The target is thioredoxin from Alteribacillus.

Target sequence: MENETSILLFSKEENLYEEKPYYQALLHLNKQCGNEEMNIKIVSANNNDLVKYLGIKTFPSLYVMEGKNMQSVYEGEADSFNIETFLKKNIRCEKGKEMND

Starting nanobody, numbered sequentially along the chain: QVQLVESGGGLVQAGGSLRLSCAASGFNRSDYMLWWYRQAPGKEREWVAAIMNILDNKWYADSVKGRFTISRDNAKNTVYLQMNSLKPEDTAVYYCNVLVTGYSGSTSDYWGQGTQVTVSA

Predicted starting complex, target first:
Amino acid sequence: MENETSILLFSKEENLYEEKPYYQALLHLNKQCGNEEMNIKIVSANNNDLVKYLGIKTFPSLYVMEGKNMQSVYEGEADSFNIETFLKKNIRCEKGKEMND
Amino acid sequence: QVQLVESGGGLVQAGGSLRLSCAASGFNRSDYMLWWYRQAPGKEREWVAAIMNILDNKWYADSVKGRFTISRDNAKNTVYLQMNSLKPEDTAVYYCNVLVTGYSGSTSDYWGQGTQVTVSA
């Protein structure tokens, strides 16, 4: 539960075309790592509660969360190579299974 | 290998409806994000609606919200754009554009050839 990885893309819908490299990276990640404990969500800039709670100022921005804890943030150029590199560095592609009790 | 075929365009009176289809081949069971774009003569191409199949997210440009609905049929690998309450300003060539992860694992960007929508006053 605290080990659940969530990937949140904070997105401005009016800039959807410019955000294309982010979606490309997310599609690639999902194909490589499609495990049930990784949860990808797109959060609109119009979602004021979550945007305010996390203090999101830059759009797009890509957050890696473990449970409720922010682990890392990408706010760099819209370049699929850089975004994929960030994701590979900050996300375990395979979910380690908990040891049997 | 990936092929996109738009259909469903035509001539319609203002206030009417059309349903556009974007039929895709070469990426069945693949994850994708698909946009509908339109381009009127002398204008820049603009996005209209989008859908991402892995999250079932849907997006609409402000100019079409409440009138257009994007949907998909996974069994047919087809994305639809239902266009209601059409206005002359909606006259354009409509294109589908898809980002898809191909069989080799590469993510690629494909465009259809477009379908004409003409809305008469």
């Amino acid at each position: 539960m605290e080990n659940e990885t969530s990937i949140l893309l904070f997105s401005k819908e009016e800039n959807l075309y410019e955000e294309k490299p982010y979606y490309q990276a997310l599609l690639h990640l999902n194909k490589q790592c499609g495990n049930e404990e990784m949860n990808i969500k797109i959060v609109s800039a119009n979602n004021n509660d979550l945007v305010k709670y996390l203090g999101i100022k830059t759009f797009p921005s890509l957050y890696v969360m473990e449970g409720k804890n922010m682990q890392s943030v990408y706010e760099g150029e819209a370049d699929s190579f850089n975004i994929e590199t960030f994701l590979k560095k900050n996300i375990r592609c395979e979910k380690g299974k908990e040891m049997n009790d | 290998q990936v092929q996109l075929v738009e259909s469903g365009g035509g001539l319609v009176q203002a206030g009417g409806s059309l349903r556009l289809s974007c039929a895709a081949s070469g990426f069945n069971r693949s994850d994708y994000m698909l946009w509908w774009y339109r381009q009127a003569p002398g204008k820049e191409r603009e996005w209209v609606a989008a859908i991402m199949n892995i999250l079932d997210n849907k997006w609409y440009a402000d100019s079409v919200k409440g009138r257009f609905t994007i949907s998909r049929d996974n069994a047919k690998n087809t994305v639809y754009l239902q266009m209601n309450s059409l206005k002359p300003e909606d006259t354009a060539v409509y294109y589908c554009n898809v980002l898809v992860t191909g069989y080799s694992g590469s993510t690629s960007d494909y465009w259809g050839q477009g379908t004409q929508v003409t809305v008469s006053a």

All structures and binding effects described here come from computation rather than measurement.

## Variant 1: M52R

The binder's M52, in CDR2, rests against the target's helical Y23 and L27. Can arginine take its place?

Result: Predicted affinity decreases sharply, and no reliable binding geometry emerges. Burying a charge against these hydrophobic side chains is probably costly.

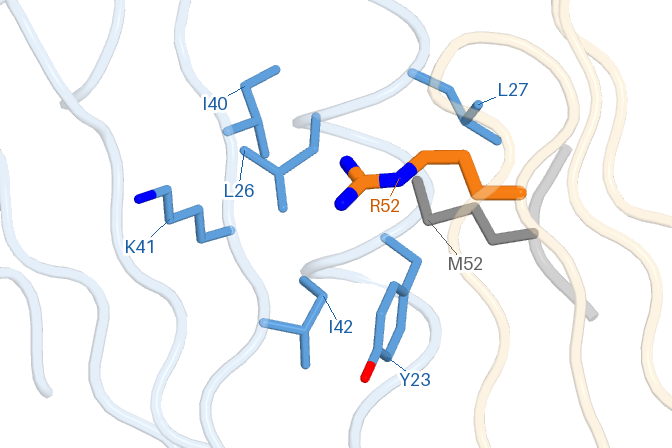
M52R near target Y23, L27 and I42, with the old side chain gray, the new one orange and target residues blue. Dashes in these pictures mark polar contacts in a single prediction; a bond that most other predictions lack is treated as absent in the text.

## Variant 2: M52F

What if the same methionine, lying on target Y23 and L27, becomes phenylalanine?

Result: M52F outperforms in silico and becomes the current lead. F52 keeps those contacts and adds target L26 and I42, suggesting that the ring fills a hydrophobic hollow more completely.

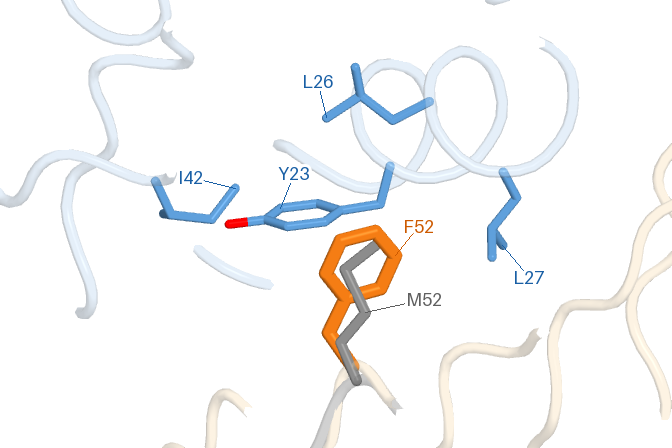
M52F with target Y23, L26, L27 and I42.

## Variant 3: L55F/D109G

Binder L55 (CDR2) covers the target's I40, K41 and I42 strand, while D109 (CDR3) forms a salt bridge with target K20. How does L55F/D109G fare?

Result: The pair is expected to hurt. F55 reaches only I40, and G109 loses the bridge. Either poor fit or lost charge could be responsible.

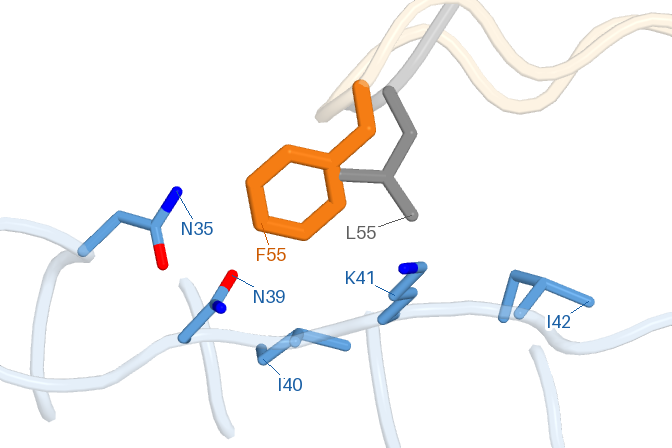
L55F beside target I40, K41 and I42.

## Variant 4: T101V/Y103D

In the binder's CDR3, T101 touches target K31 and Y103 has no lasting partner. What does T101V/Y103D do?

Result: Predicted affinity is about unchanged, so M52F remains the current lead. V101 spreads over target L27, H28 and K31, and D103 grazes K31, but the broader contact brings no net gain.

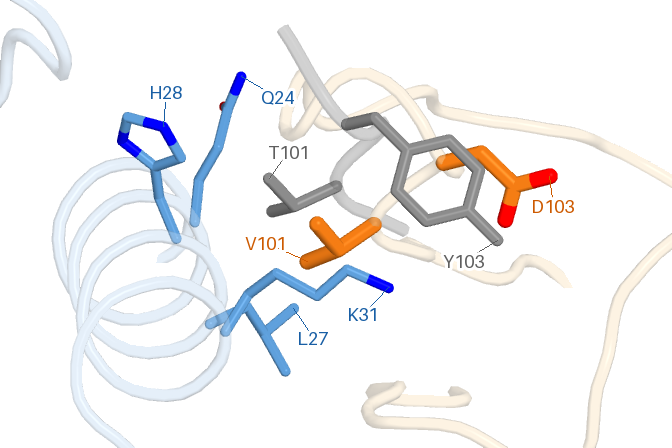
T101V/Y103D near target L27, H28 and K31.

## Variant 5: W35E/W59Y

Binder W35 (CDR1) leans on target K20, and W59 (CDR2) on E13, L16 and Y23. What happens with W35E/W59Y?

Result: This variant underperforms in silico. E35 forms a salt bridge with K20, and Y59 keeps the old contacts while hydrogen-bonding to Y23. These polar bonds may not repay the loss of broad tryptophan surface, though neither substitution is tested alone.

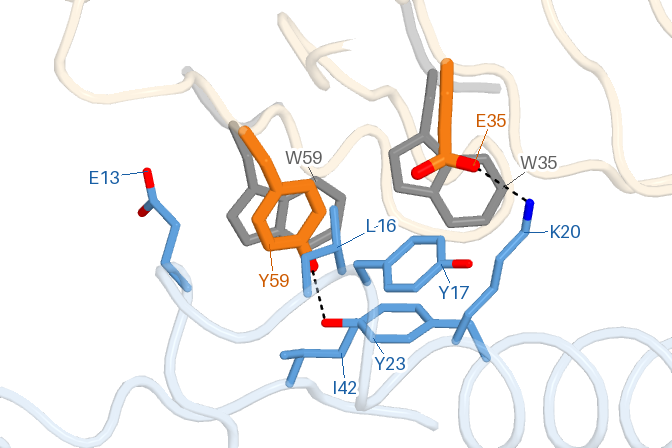
W35E/W59Y with target E13, L16, K20 and Y23.

## Variant 6: D31L

The binder's D31, in CDR1, hydrogen-bonds to N30 on the target helix. Does leucine suit this spot?

Result: D31L is predicted to be severely damaging, leaving no trustworthy model of the complex. A bulky hydrophobic group may fit badly at this polar edge.

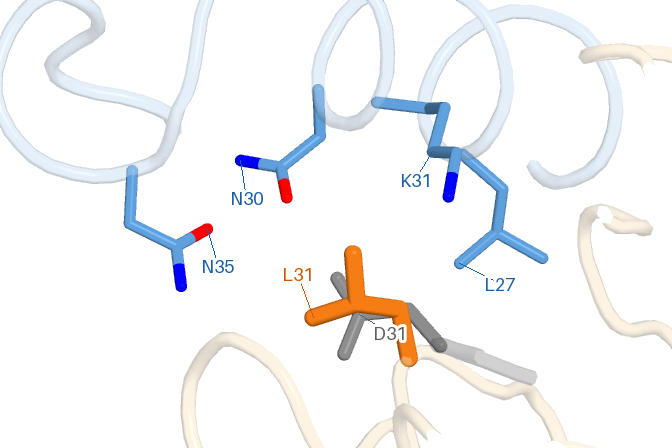
D31L near target L27, N30 and K31.

## Variant 7: F52W

Binder F52 sits among target Y23, L26, L27 and I42. How does the larger tryptophan compare?

Result: It comes out behind in the prediction. W52 adds target I40, but binder T-shaped room is limited: neighboring L55 loses target I42, so the bigger ring probably crowds the site.

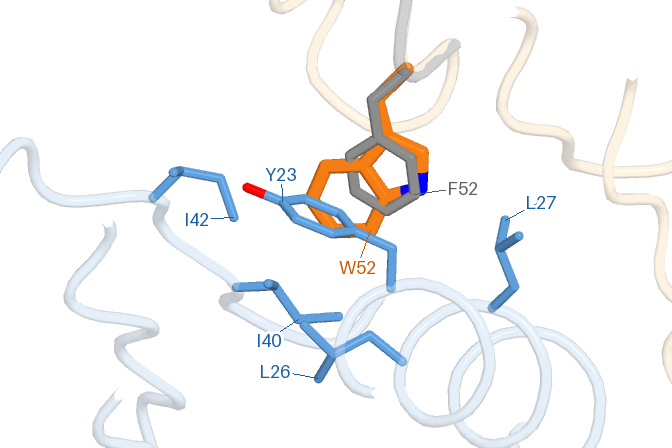
F52W among target Y23, L26, L27, I40 and I42.

## Variant 8: F52L/G105D

Binder F52 fills that same hollow, while G105 (CDR3) only brushes target H28. What follows from F52L/G105D?

Result: The pair is predicted to be tolerated, without displacing the current lead. L52 retains only target Y23 and I42, and D105 makes a backbone hydrogen bond to H28. Leucine may suffice, or the new bond may offset lost packing.

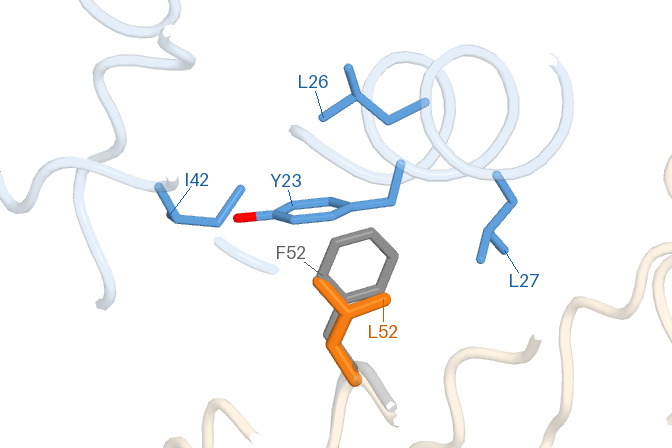
F52L with target Y23, L26, L27 and I42.

## Variant 9: L99V/T101V

The binder's L99 (CDR3) lies along target K20, Q24 and L27, and T101 meets K31. What if both become valine?

Result: The prediction is essentially level, and the current lead stays. V99 holds only Q24, while V101 touches L27 and H28 and makes a backbone hydrogen bond to K31. Losses and gains may cancel.

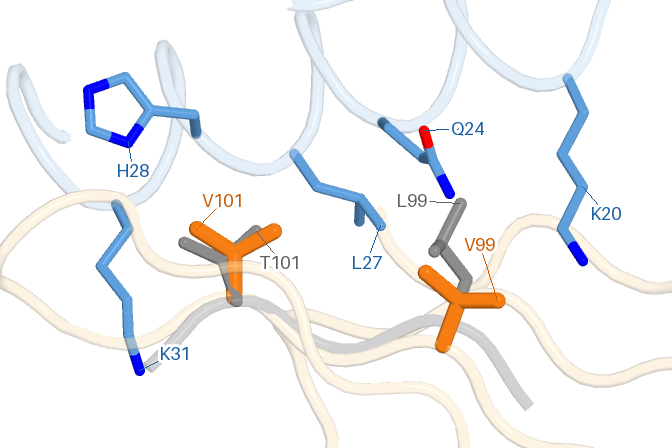
L99V/T101V along target K20, Q24, L27, H28 and K31.

## Variant 10: L55T/T101V

Binder L55 spans target I40, K41 and I42, and T101 rests on K31. How does L55T/T101V compare?

Result: Predicted affinity increases greatly, and both substitutions join M52F in the current lead. T55 keeps I40 and I42, while V101 covers target L27, H28 and K31. Compact threonine may suit the strand, and valine the hydrophobic L27. Earlier pairs containing T101V were neutral, which hints at L55T or the combination, but neither is isolated.

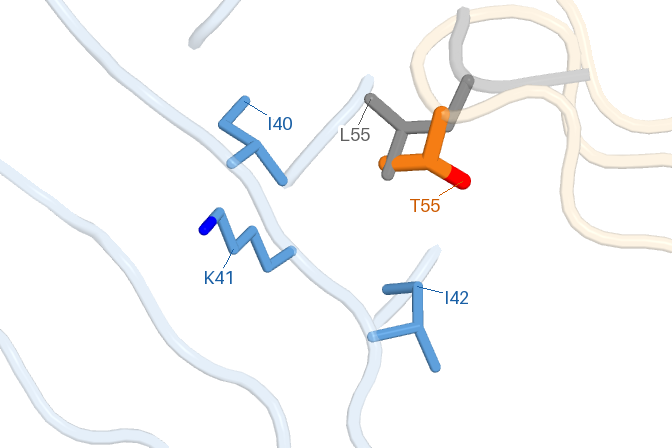
L55T against target I40, K41 and I42.

## Variant 11: R29S/L99I

Binder R29 (CDR1) has no stable target contact, whereas L99 touches target K20, Q24 and L27. Does R29S/L99I matter?

Result: The pair makes little predicted difference and is not kept. S29 stays unengaged, and I99 preserves leucine's contacts, as befits a similar side chain.

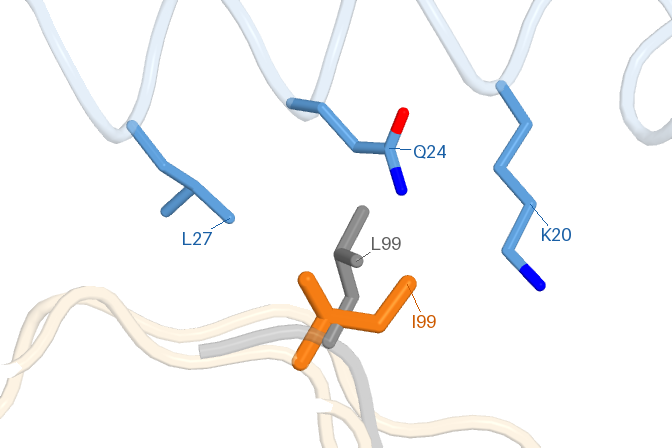
L99I beside target K20, Q24 and L27.

## Variant 12: N53T

The binder's N53, in CDR2, makes no persistent contact with the target. What does threonine do there?

Result: N53T is predicted to be advantageous and enters the current lead. T53 also stays off the target. Elsewhere, binder S30 gains a hydrogen bond to target K31, and V101 loses target H28. The contacts do not clearly explain the gain, which may reflect loop shape.

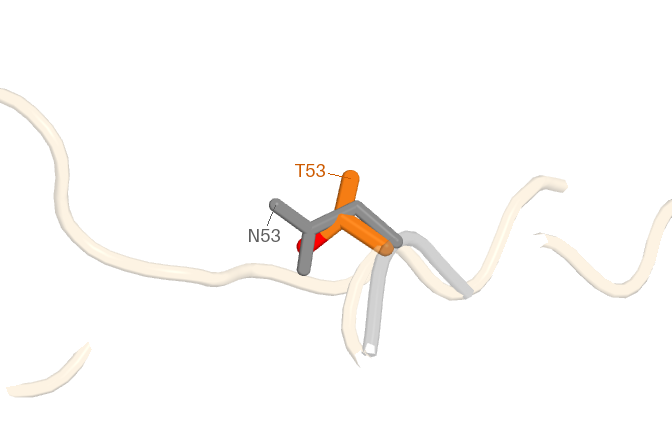
N53T, with no target residue close enough to draw.

## Variant 13: D109E

Binder D109 pairs with the positive charge of target K20. Does a longer acid change anything?

Result: Predicted affinity holds steady, and D109 stays. E109 makes the same salt bridge, the flexible lysine presumably accommodating either length.

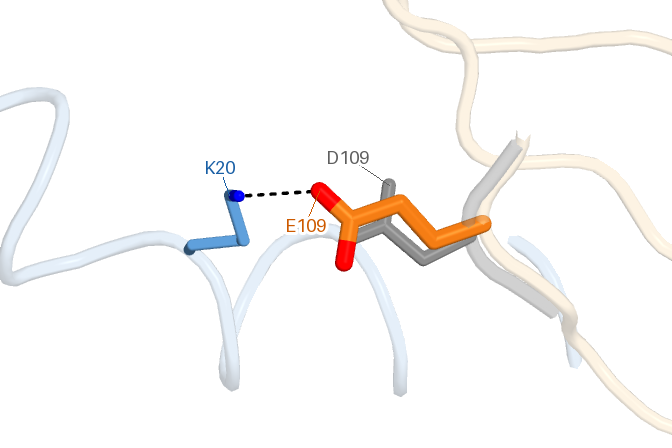
D109E facing target K20.

## Variant 14: L99I

Binder L99 still contacts target K20, Q24 and L27. What does isoleucine do on its own?

Result: L99I is expected neither to help nor to hurt, and is not carried forward. The same contacts persist, so the branching pattern seems unimportant.

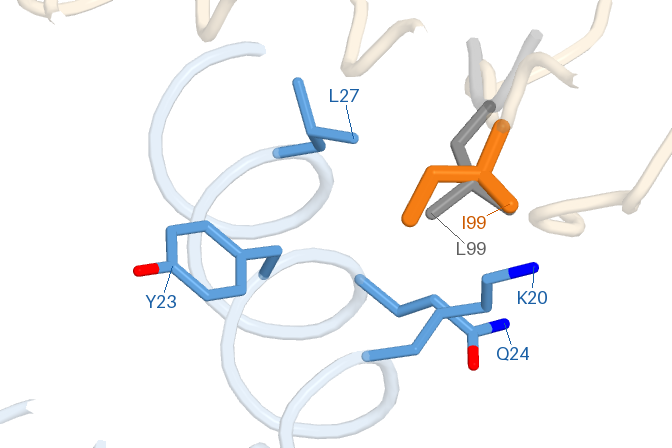
L99I with target K20, Y23, Q24 and L27.

## Variant 15: I54Y

The binder's I54 (CDR2) lies between helix and strand, touching target L27, N30 and I40. How would tyrosine fare?

Result: I54Y underperforms in silico. Y54 keeps N30 and I40 and hydrogen-bonds to the backbone of target M38, but leaves L27. That hydrophobic contact may be worth more than the new bond.

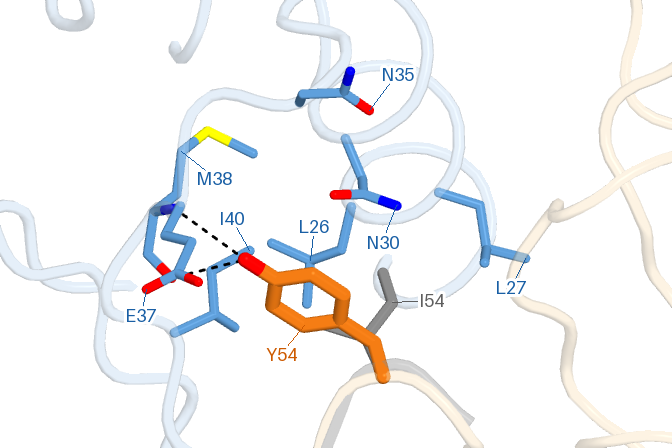
I54Y near target L27, N30, M38 and I40.

## Variant 16: F52Q

Can glutamine stand in for binder F52 against target Y23, L26, L27 and I42?

Result: F52Q falls far behind in the prediction. Q52 only skims Y23 and L27. Together with the arginine result, this suggests that the hollow disfavors polar groups, charged or not.

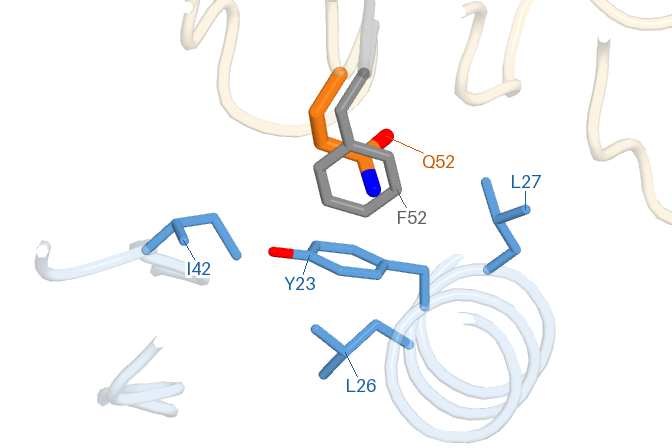
F52Q with target Y23, L26, L27 and I42.

## Variant 17: D31A

Binder D31 still hydrogen-bonds to target N30. What happens when it shrinks to alanine?

Result: D31A is predicted to be tolerated, though the current lead is unchanged. A31 makes only glancing contact with target L27 and N30. The hydrogen bond appears dispensable, so leucine's earlier penalty more likely came from its bulk.

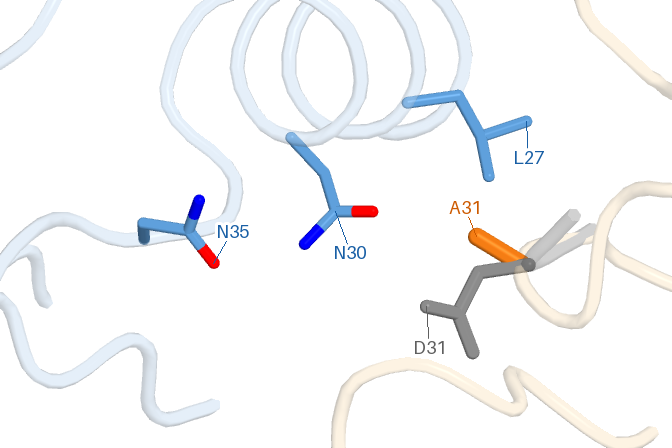
D31A near target L27, N30 and N35.

## What the predictions favor

The best design overall is M52F/N53T/L55T/T101V, which far outperforms the starting nanobody in silico and has a confidently modelled interface.

Final sequence: QVQLVESGGGLVQAGGSLRLSCAASGFNRSDYMLWWYRQAPGKEREWVAAIFTITDNKWYADSVKGRFTISRDNAKNTVYLQMNSLKPEDTAVYYCNVLVVGYSGSTSDYWGQGTQVTVSA

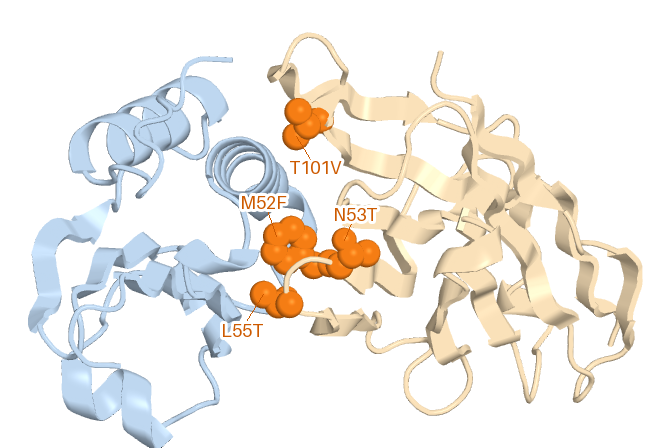
The final complex, with the target pale blue, the binder pale orange and side chains that differ from the start as orange spheres.

The predictions favor hydrophobic coverage of target Y23, L26, L27, I40 and I42. At binder position 52, phenylalanine does best among single substitutions, and leucine is tolerated alongside G105D. Isoleucine is preferred to tyrosine at 54, and threonine to asparagine at the non-contacting 53. Threonine at 55 and valine at 101 are favored together.

Around this core, leucine or isoleucine suits binder position 99, and either acid at 109 pairs with target K20. Binder M33, W35, W47 and W59 cover the region around target L16, K20 and Y23, and position 31 accepts aspartate or alanine.

The predictions argue against polar side chains or tryptophan at 52, leucine at 31, and the pairs L55F/D109G and W35E/W59Y. On this target, an added hydrogen bond or salt bridge is not expected to help reliably when packing is given up for it.